# Side-chain swaps in a minibinder against Nematocida transcription elongation factor 1 homolog

The target was transcription elongation factor 1 homolog from Nematocida.

Target sequence: MARKKTQRVKRKAPNARAEKRFSCLECNREHTVVCVIESAKNRGTAKCTFCEATHRCQTNRLSQAIDVYADWVDHVEKKSSM

Starting binder sequence: SDAAKAERLRILYEAARETDRLFYEALRNILEWRRRARARGASEEDERIYRESRSEAKKKHRSAIASLMRMIEEVES

Every structure and binding effect described here was predicted by computation, and none was measured.

## E76D

The first mutant shortened E76, near the end of binder helix 2, to aspartate. The starting design had no reliable placement on the target, so the partners of E76 were unknown. Introducing E76D lowered the predicted affinity, and the starting design remained the parent sequence. The mutant could not be placed either, leaving the loss unexplained.

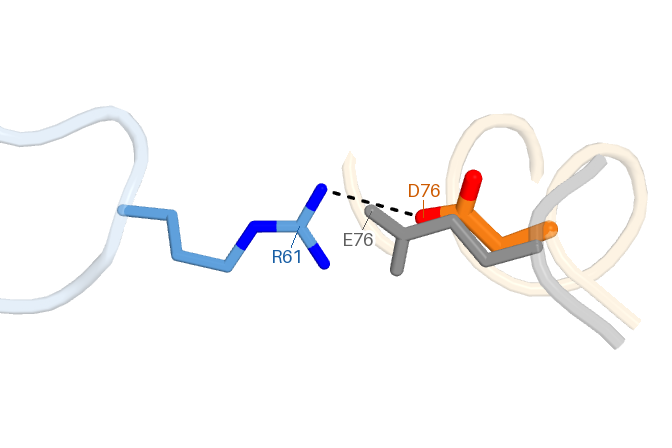
E76D is shown with target R61, with the old side chain in gray, the new one in orange and the target in blue. Each close-up shows one of several predicted models, with close polar atoms joined by dashes; the description keeps to bonds found in a majority of the models.

## Y50E and I72N

Two helix 2 residues without assignable contacts, Y50 and I72, became glutamate and asparagine. Predicted binding after these swaps was weaker, and both were dropped. No dependable pose emerged. Replacing two bulky side chains with more polar ones may have removed useful packing surface, but their effects could not be separated.

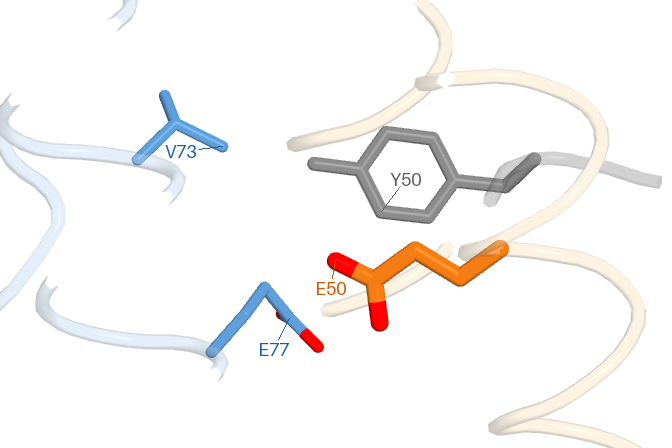
Y50E is shown with target V73 and E77.

## D20R and R54Q

This mutant reversed the charge of D20 in helix 1 and neutralized R54 in helix 2, neither of which had defined partners. The pair left the modelled hold on the target looser than that of the parent sequence. Placement remained uncertain, and neither swap could be blamed individually.

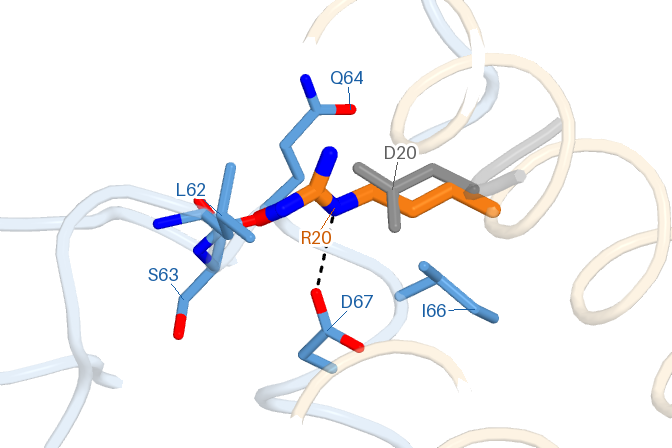
D20R is shown with target L62, S63, Q64, I66 and D67.

## K58F and E76V

The charged helix 2 residues K58 and E76, whose contacts were undefined, were both made hydrophobic. In this mutant, interaction with the target was predicted to be disfavoured. Without a trustworthy pose, the decline could not be traced to a contact or to either swap.

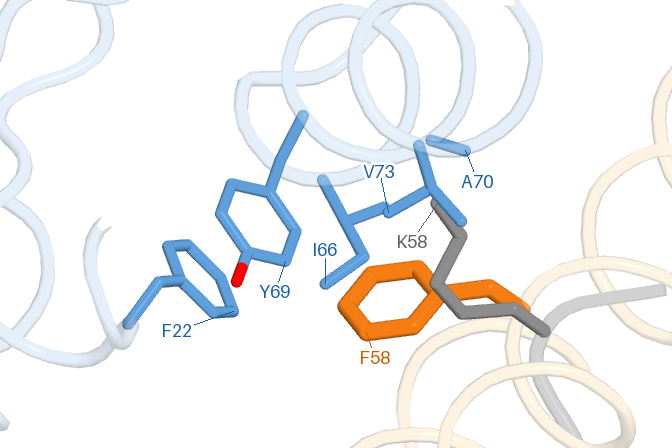
K58F is shown with target F22, I66, Y69, A70 and V73, with the old binder laid onto the new pose.

## E25R and R35I

In helix 1, E25 became arginine and R35 became isoleucine; neither original residue had a known partner. Once these swaps were made, the binder was expected to grip the target more loosely than the parent sequence did. Its position was still unresolved and offered no structural reason.

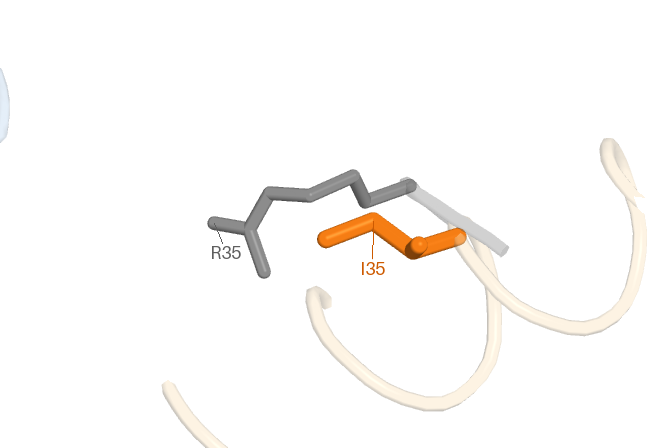
R35I is shown with the old binder laid onto the new pose and no target residue close enough to draw.

## K58R

K58 in helix 2, still without defined contacts, was changed to arginine, preserving its positive charge. Introducing K58R raised the predicted affinity, and this mutant became the parent sequence.

The binder now adopted a well-defined pose. R58 lay against target A70 and D74, donating a hydrogen bond to the A70 backbone and forming a salt bridge with D74. The broad guanidinium group of arginine can engage two such acceptors more readily than the amine of lysine. That may have helped, although it did not establish that these bonds caused the gain.

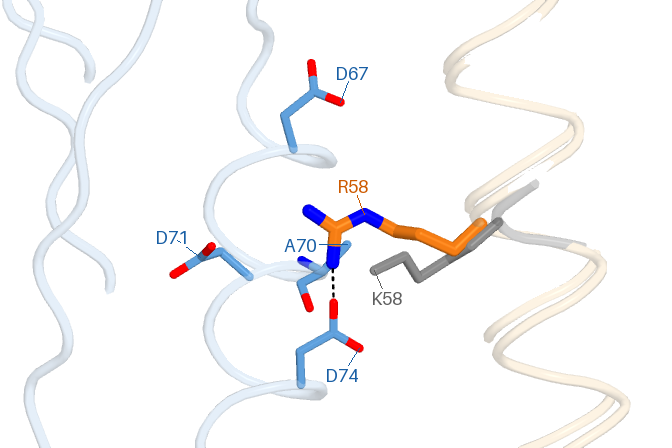
K58R is shown with target D67, A70, D71 and D74, with the old binder laid onto the new pose.

## Y24F

Y24 in helix 1 rested against target F22 and I66, and this swap removed only its hydroxyl group. Computed binding after Y24F was about the same, so the parent sequence kept tyrosine. F24 retained both contacts and also reached target R21, suggesting that the aromatic ring did most of the work here.

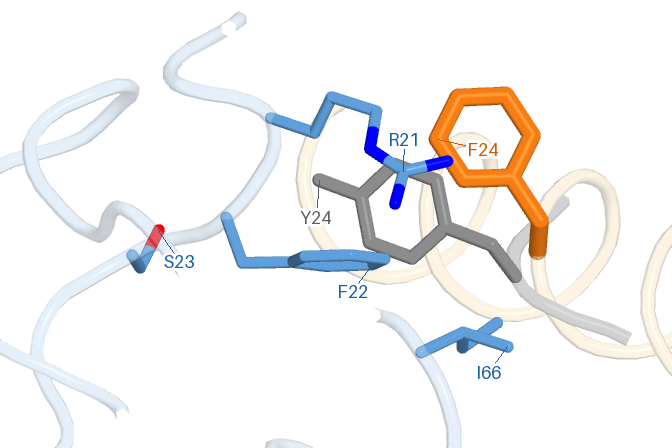
Y24F is shown with target R21, F22, S23 and I66.

## R58D

This swap reversed the charge of R58, which was bonded to the backbone of target A70 and the side chain of target D74. R58D left the predicted hold on the target about as it was, and arginine was retained.

D58 lost those interactions and placed a negative charge near target D74. Elsewhere, binder Y50 gained a hydrogen bond to target E77, while binder R54 ceased to lie against that residue. The new bond may have compensated, but the contacts did not fully explain the tolerance. The salt bridge at position 58 appeared dispensable, making it an incomplete explanation for the earlier gain from K58R.

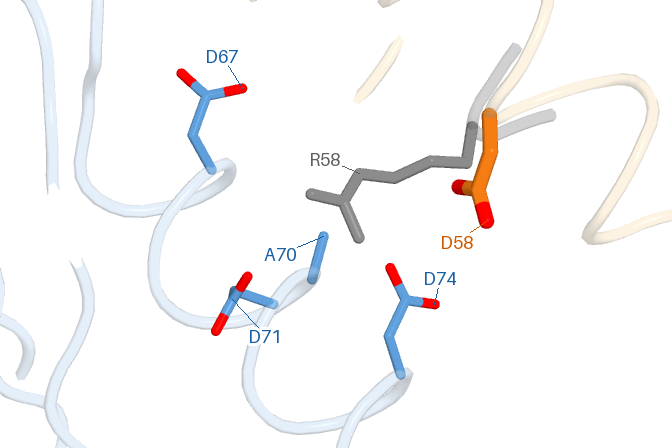
R58D is shown with target D67, A70, D71 and D74.

## R54L

R54 in helix 2, which lay against target V73 and E77 and formed a salt bridge with target D74, was replaced by leucine. With R54L, the modelled interaction was disfavoured. The binder could no longer be placed reliably. Leucine offered a nonpolar surface but lacked the reach and positive charge that probably suited this acidic part of the target helix.

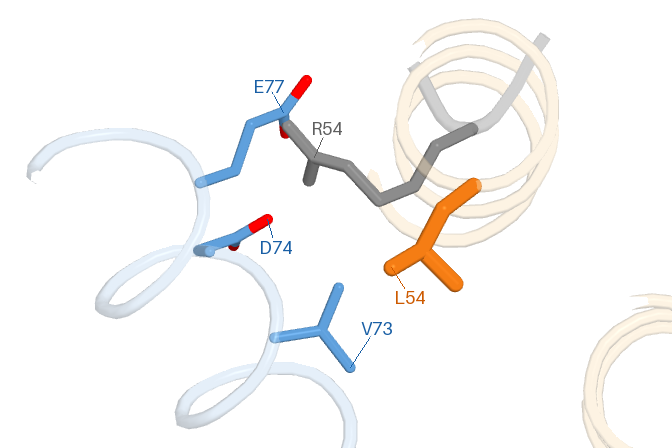
R54L is shown with target V73, D74 and E77.

## E32W and E73D

E32 in helix 1, which had no persistent target contact, became tryptophan, while E73 in helix 2, salt-bridged to target R61, became aspartate. With both swaps made, the binder was predicted to grip about as tightly as the parent sequence, and neither was kept.

W32 found no lasting partner, D73 preserved the salt bridge, and binder L31 gained contact with target V73. The interface probably changed too little to matter.

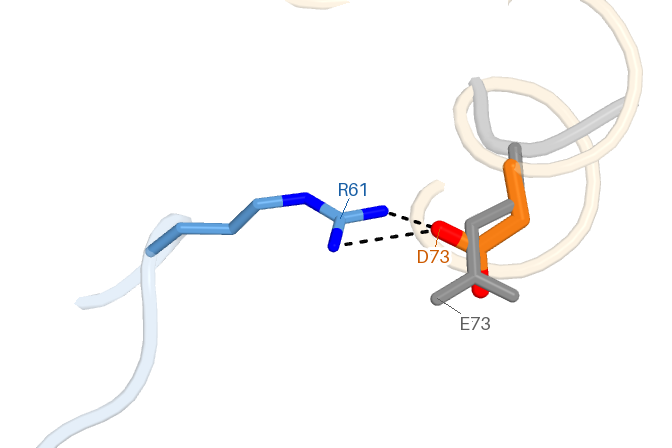
E73D is shown with target R61, with the old binder laid onto the new pose.

## D20L

D20 in helix 1 touched target Q64 and I66 and sat near the like charge of target D67. Introducing D20L kept the computed affinity roughly unchanged, and the swap was not adopted.

The pose shifted, bringing L20 against target L62. Binder Y13 gained a hydrogen bond to target R61, and binder Y24 bonded to the backbone of target L62 and touched target Q64. However, binder F23 lost target I66 and A70, and Y24 lost target F22. Any relief from charge repulsion seemed to be offset by the lost aromatic packing.

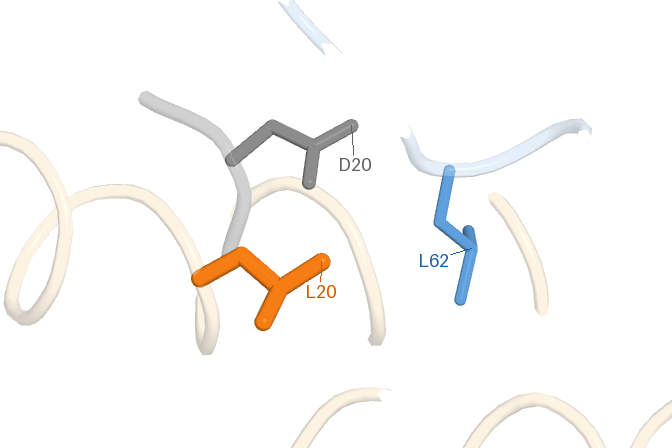
D20L is shown with target L62, with the old binder laid onto the new pose.

## L27F

L27 in helix 1, which contacted only target Y69, was enlarged to phenylalanine. Predicted binding after L27F was far stronger, and the swap joined K58R in the parent sequence.

F27 spanned target I66, Y69, A70 and V73, a largely nonpolar patch along one helical face. The broad ring probably covered surface that leucine had left exposed. Binder Y50 also gained a hydrogen bond to target E77, while binder D20 lost contact with target I66.

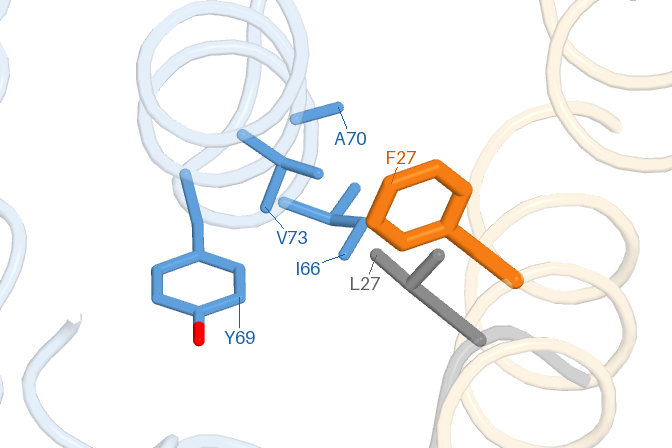
L27F is shown with target I66, Y69, A70 and V73.

## Y24I

In the new parent sequence, Y24 lay against target K20, F22 and I66 and formed a hydrogen bond to the backbone of target E19. Swapping it for isoleucine left the modelled hold far looser.

I24 reached only target I66, and binder D20 lost contact with target Q64. Because phenylalanine had been tolerated in the earlier parent sequence, loss of the ring was a likelier cause than loss of the hydroxyl. Hydrophobicity alone appeared insufficient.

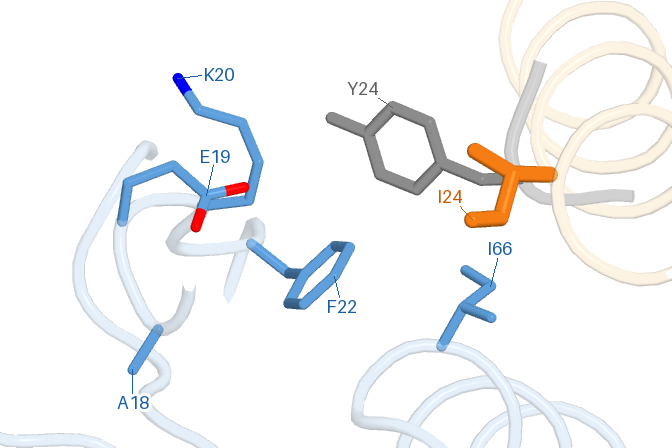
Y24I is shown with target A18, E19, K20, F22 and I66.

## E25D and E73R

E25 in helix 1, with no lasting target contact, was shortened, and E73 in helix 2, now only grazing target R61, was reversed in charge. In this mutant, the predicted interaction was essentially unaffected, and the parent sequence stood.

D25 remained unengaged, R73 brought a positive charge near target R61, and binder R17 lost contact with target Q64. Position 73 had now accepted either charge, suggesting a peripheral role.

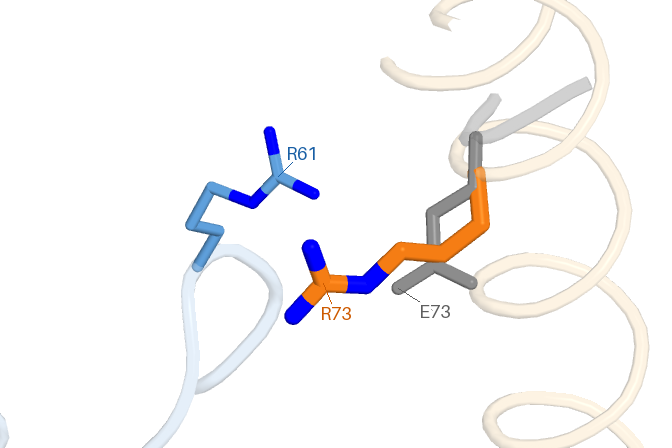
E73R is shown with target R61.

## E76Q

E76 in helix 2 formed a salt bridge with target R61 and was replaced by its neutral amide counterpart. Once E76Q was made, the binder was expected to grip more loosely than the parent sequence.

Q76 made a hydrogen bond to target R61 in place of the salt bridge, and binder M69 lost contact with target N60. Since glutamine is similar in size, the missing charge was the likely cause. The earlier E76D result hinted that length mattered too, although that mutant lacked a reliable pose.

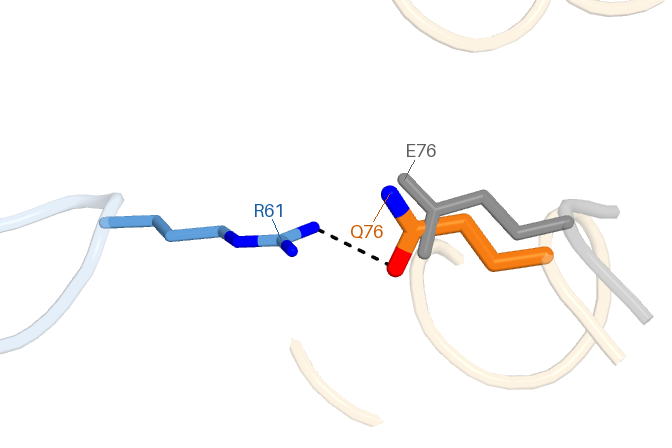
E76Q is shown with target R61.

## F27N

Binder F27, which covered target I66, Y69, A70 and V73, was changed to asparagine. Introducing F27N lowered the predicted affinity, so phenylalanine stayed.

N27 only brushed target I66 and Y69, and binder R54 no longer rested against target E77. A small polar side chain was probably a poor match for this nonpolar patch, consistent with the advantage of phenylalanine over leucine.

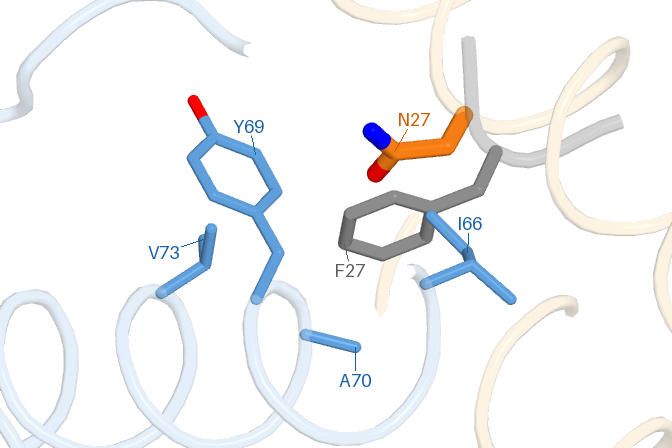
F27N is shown with target I66, Y69, A70 and V73.

## R17V and L68V

R17 in helix 1 and L68 in helix 2 both became valine. R17 had bonded to the backbone of target L62 and lain against target Q64, whereas L68 had made only marginal contact with L62. Computed binding after the two swaps was weaker, and both were discarded.

V68 sat against target L62, but V17 had no consistent partner. Losing the reach and hydrogen bonding of arginine was a plausible cause, though neither swap was tested alone.

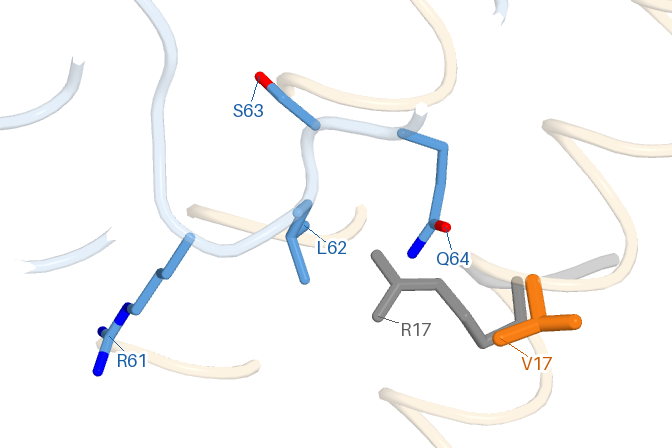
R17V is shown with target R61, L62, S63 and Q64.

## D2P and R28M

D2, at the start of helix 1 and without a stable target contact, became proline. R28 in the same helix, which only skimmed target E19, became methionine. Together the swaps left the predicted hold far tighter, and both entered the parent sequence.

M28 settled against target F22, while P2 remained unengaged. The gain came despite the loss of contact between binder R17 and target Q64, and of a salt bridge between binder R62 and target D74. Flexible, nonpolar methionine plausibly suited the aromatic ring, and proline may have favoured the start of the helix. No mutant separated these contributions.

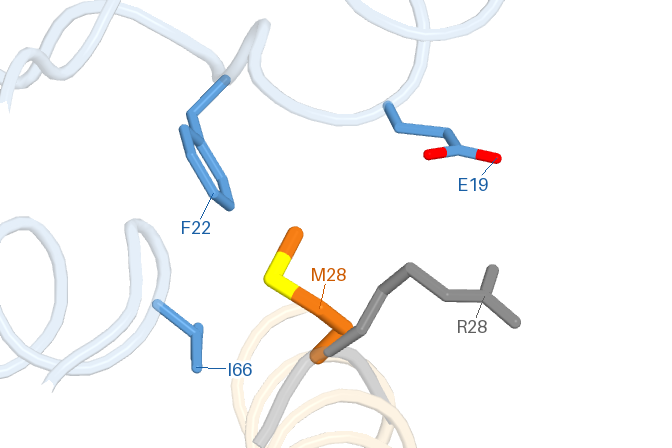
R28M is shown with target E19, F22 and I66.

## E7R

E7, early in helix 1 and without a regular target partner, was reversed in charge. Once E7R was made, the binder was predicted to grip about as tightly as the parent sequence, and the swap was not kept. R7 likewise made no sustained contact, which probably accounted for the tolerance, although binder R54 lost contact with target V73.

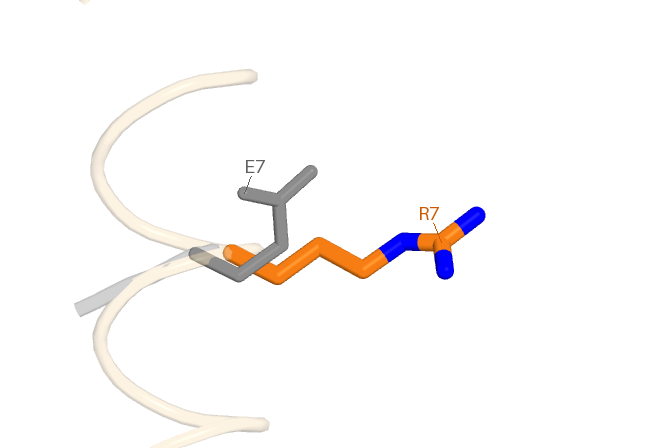
E7R is shown with no target residue close enough to draw.

## The design with D2P, L27F, R28M and K58R

The best design carried these four swaps. It had a confidently modelled interface and was predicted to bind far more strongly than the starting design.

Final binder sequence: SPAAKAERLRILYEAARETDRLFYEAFMNILEWRRRARARGASEEDERIYRESRSEARKKHRSAIASLMRMIEEVES

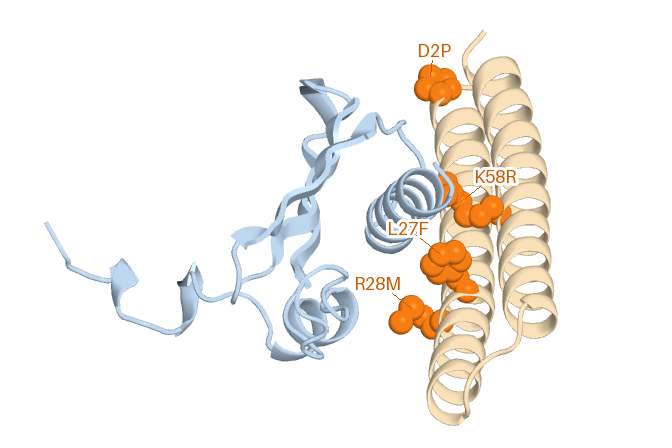
The final complex is shown with the target in pale blue, the binder in pale orange and the side chains that differ from the start as orange spheres.

## What the predictions favoured

The predictions favoured large nonpolar side chains on binder helix 1, facing target F22, I66, A70 and V73. Phenylalanine was the best residue tried at binder position 27, and position 24 appeared to need an aromatic ring, with or without a hydroxyl. Binder F23 and M28 extended this surface, although methionine was tested only alongside D2P. Binder Y13, A16, I65, M69 and I72 formed a second cluster around target L62.

Around these patches, the preferred design used long, complementary polar side chains. Binder R54 and R58 paired with target D74, binder R34 and Y50 engaged target E77, binder H61 bonded to target D67, and binder E76 paired with target R61. The evidence for a specific charge was strongest at positions 54 and 76. At position 58, arginine improved on lysine, yet aspartate did about as well as arginine.

The predictions argued against a smaller aliphatic residue at position 24, a small polar one at 27, and removal of the charge at 54 or 76. Changes at positions 7, 32 and 73, or leucine at 20, offered no clear benefit. Overall, they favoured aromatic coverage of the target's nonpolar face, flanked by arginine towards target D74 and glutamate towards target R61.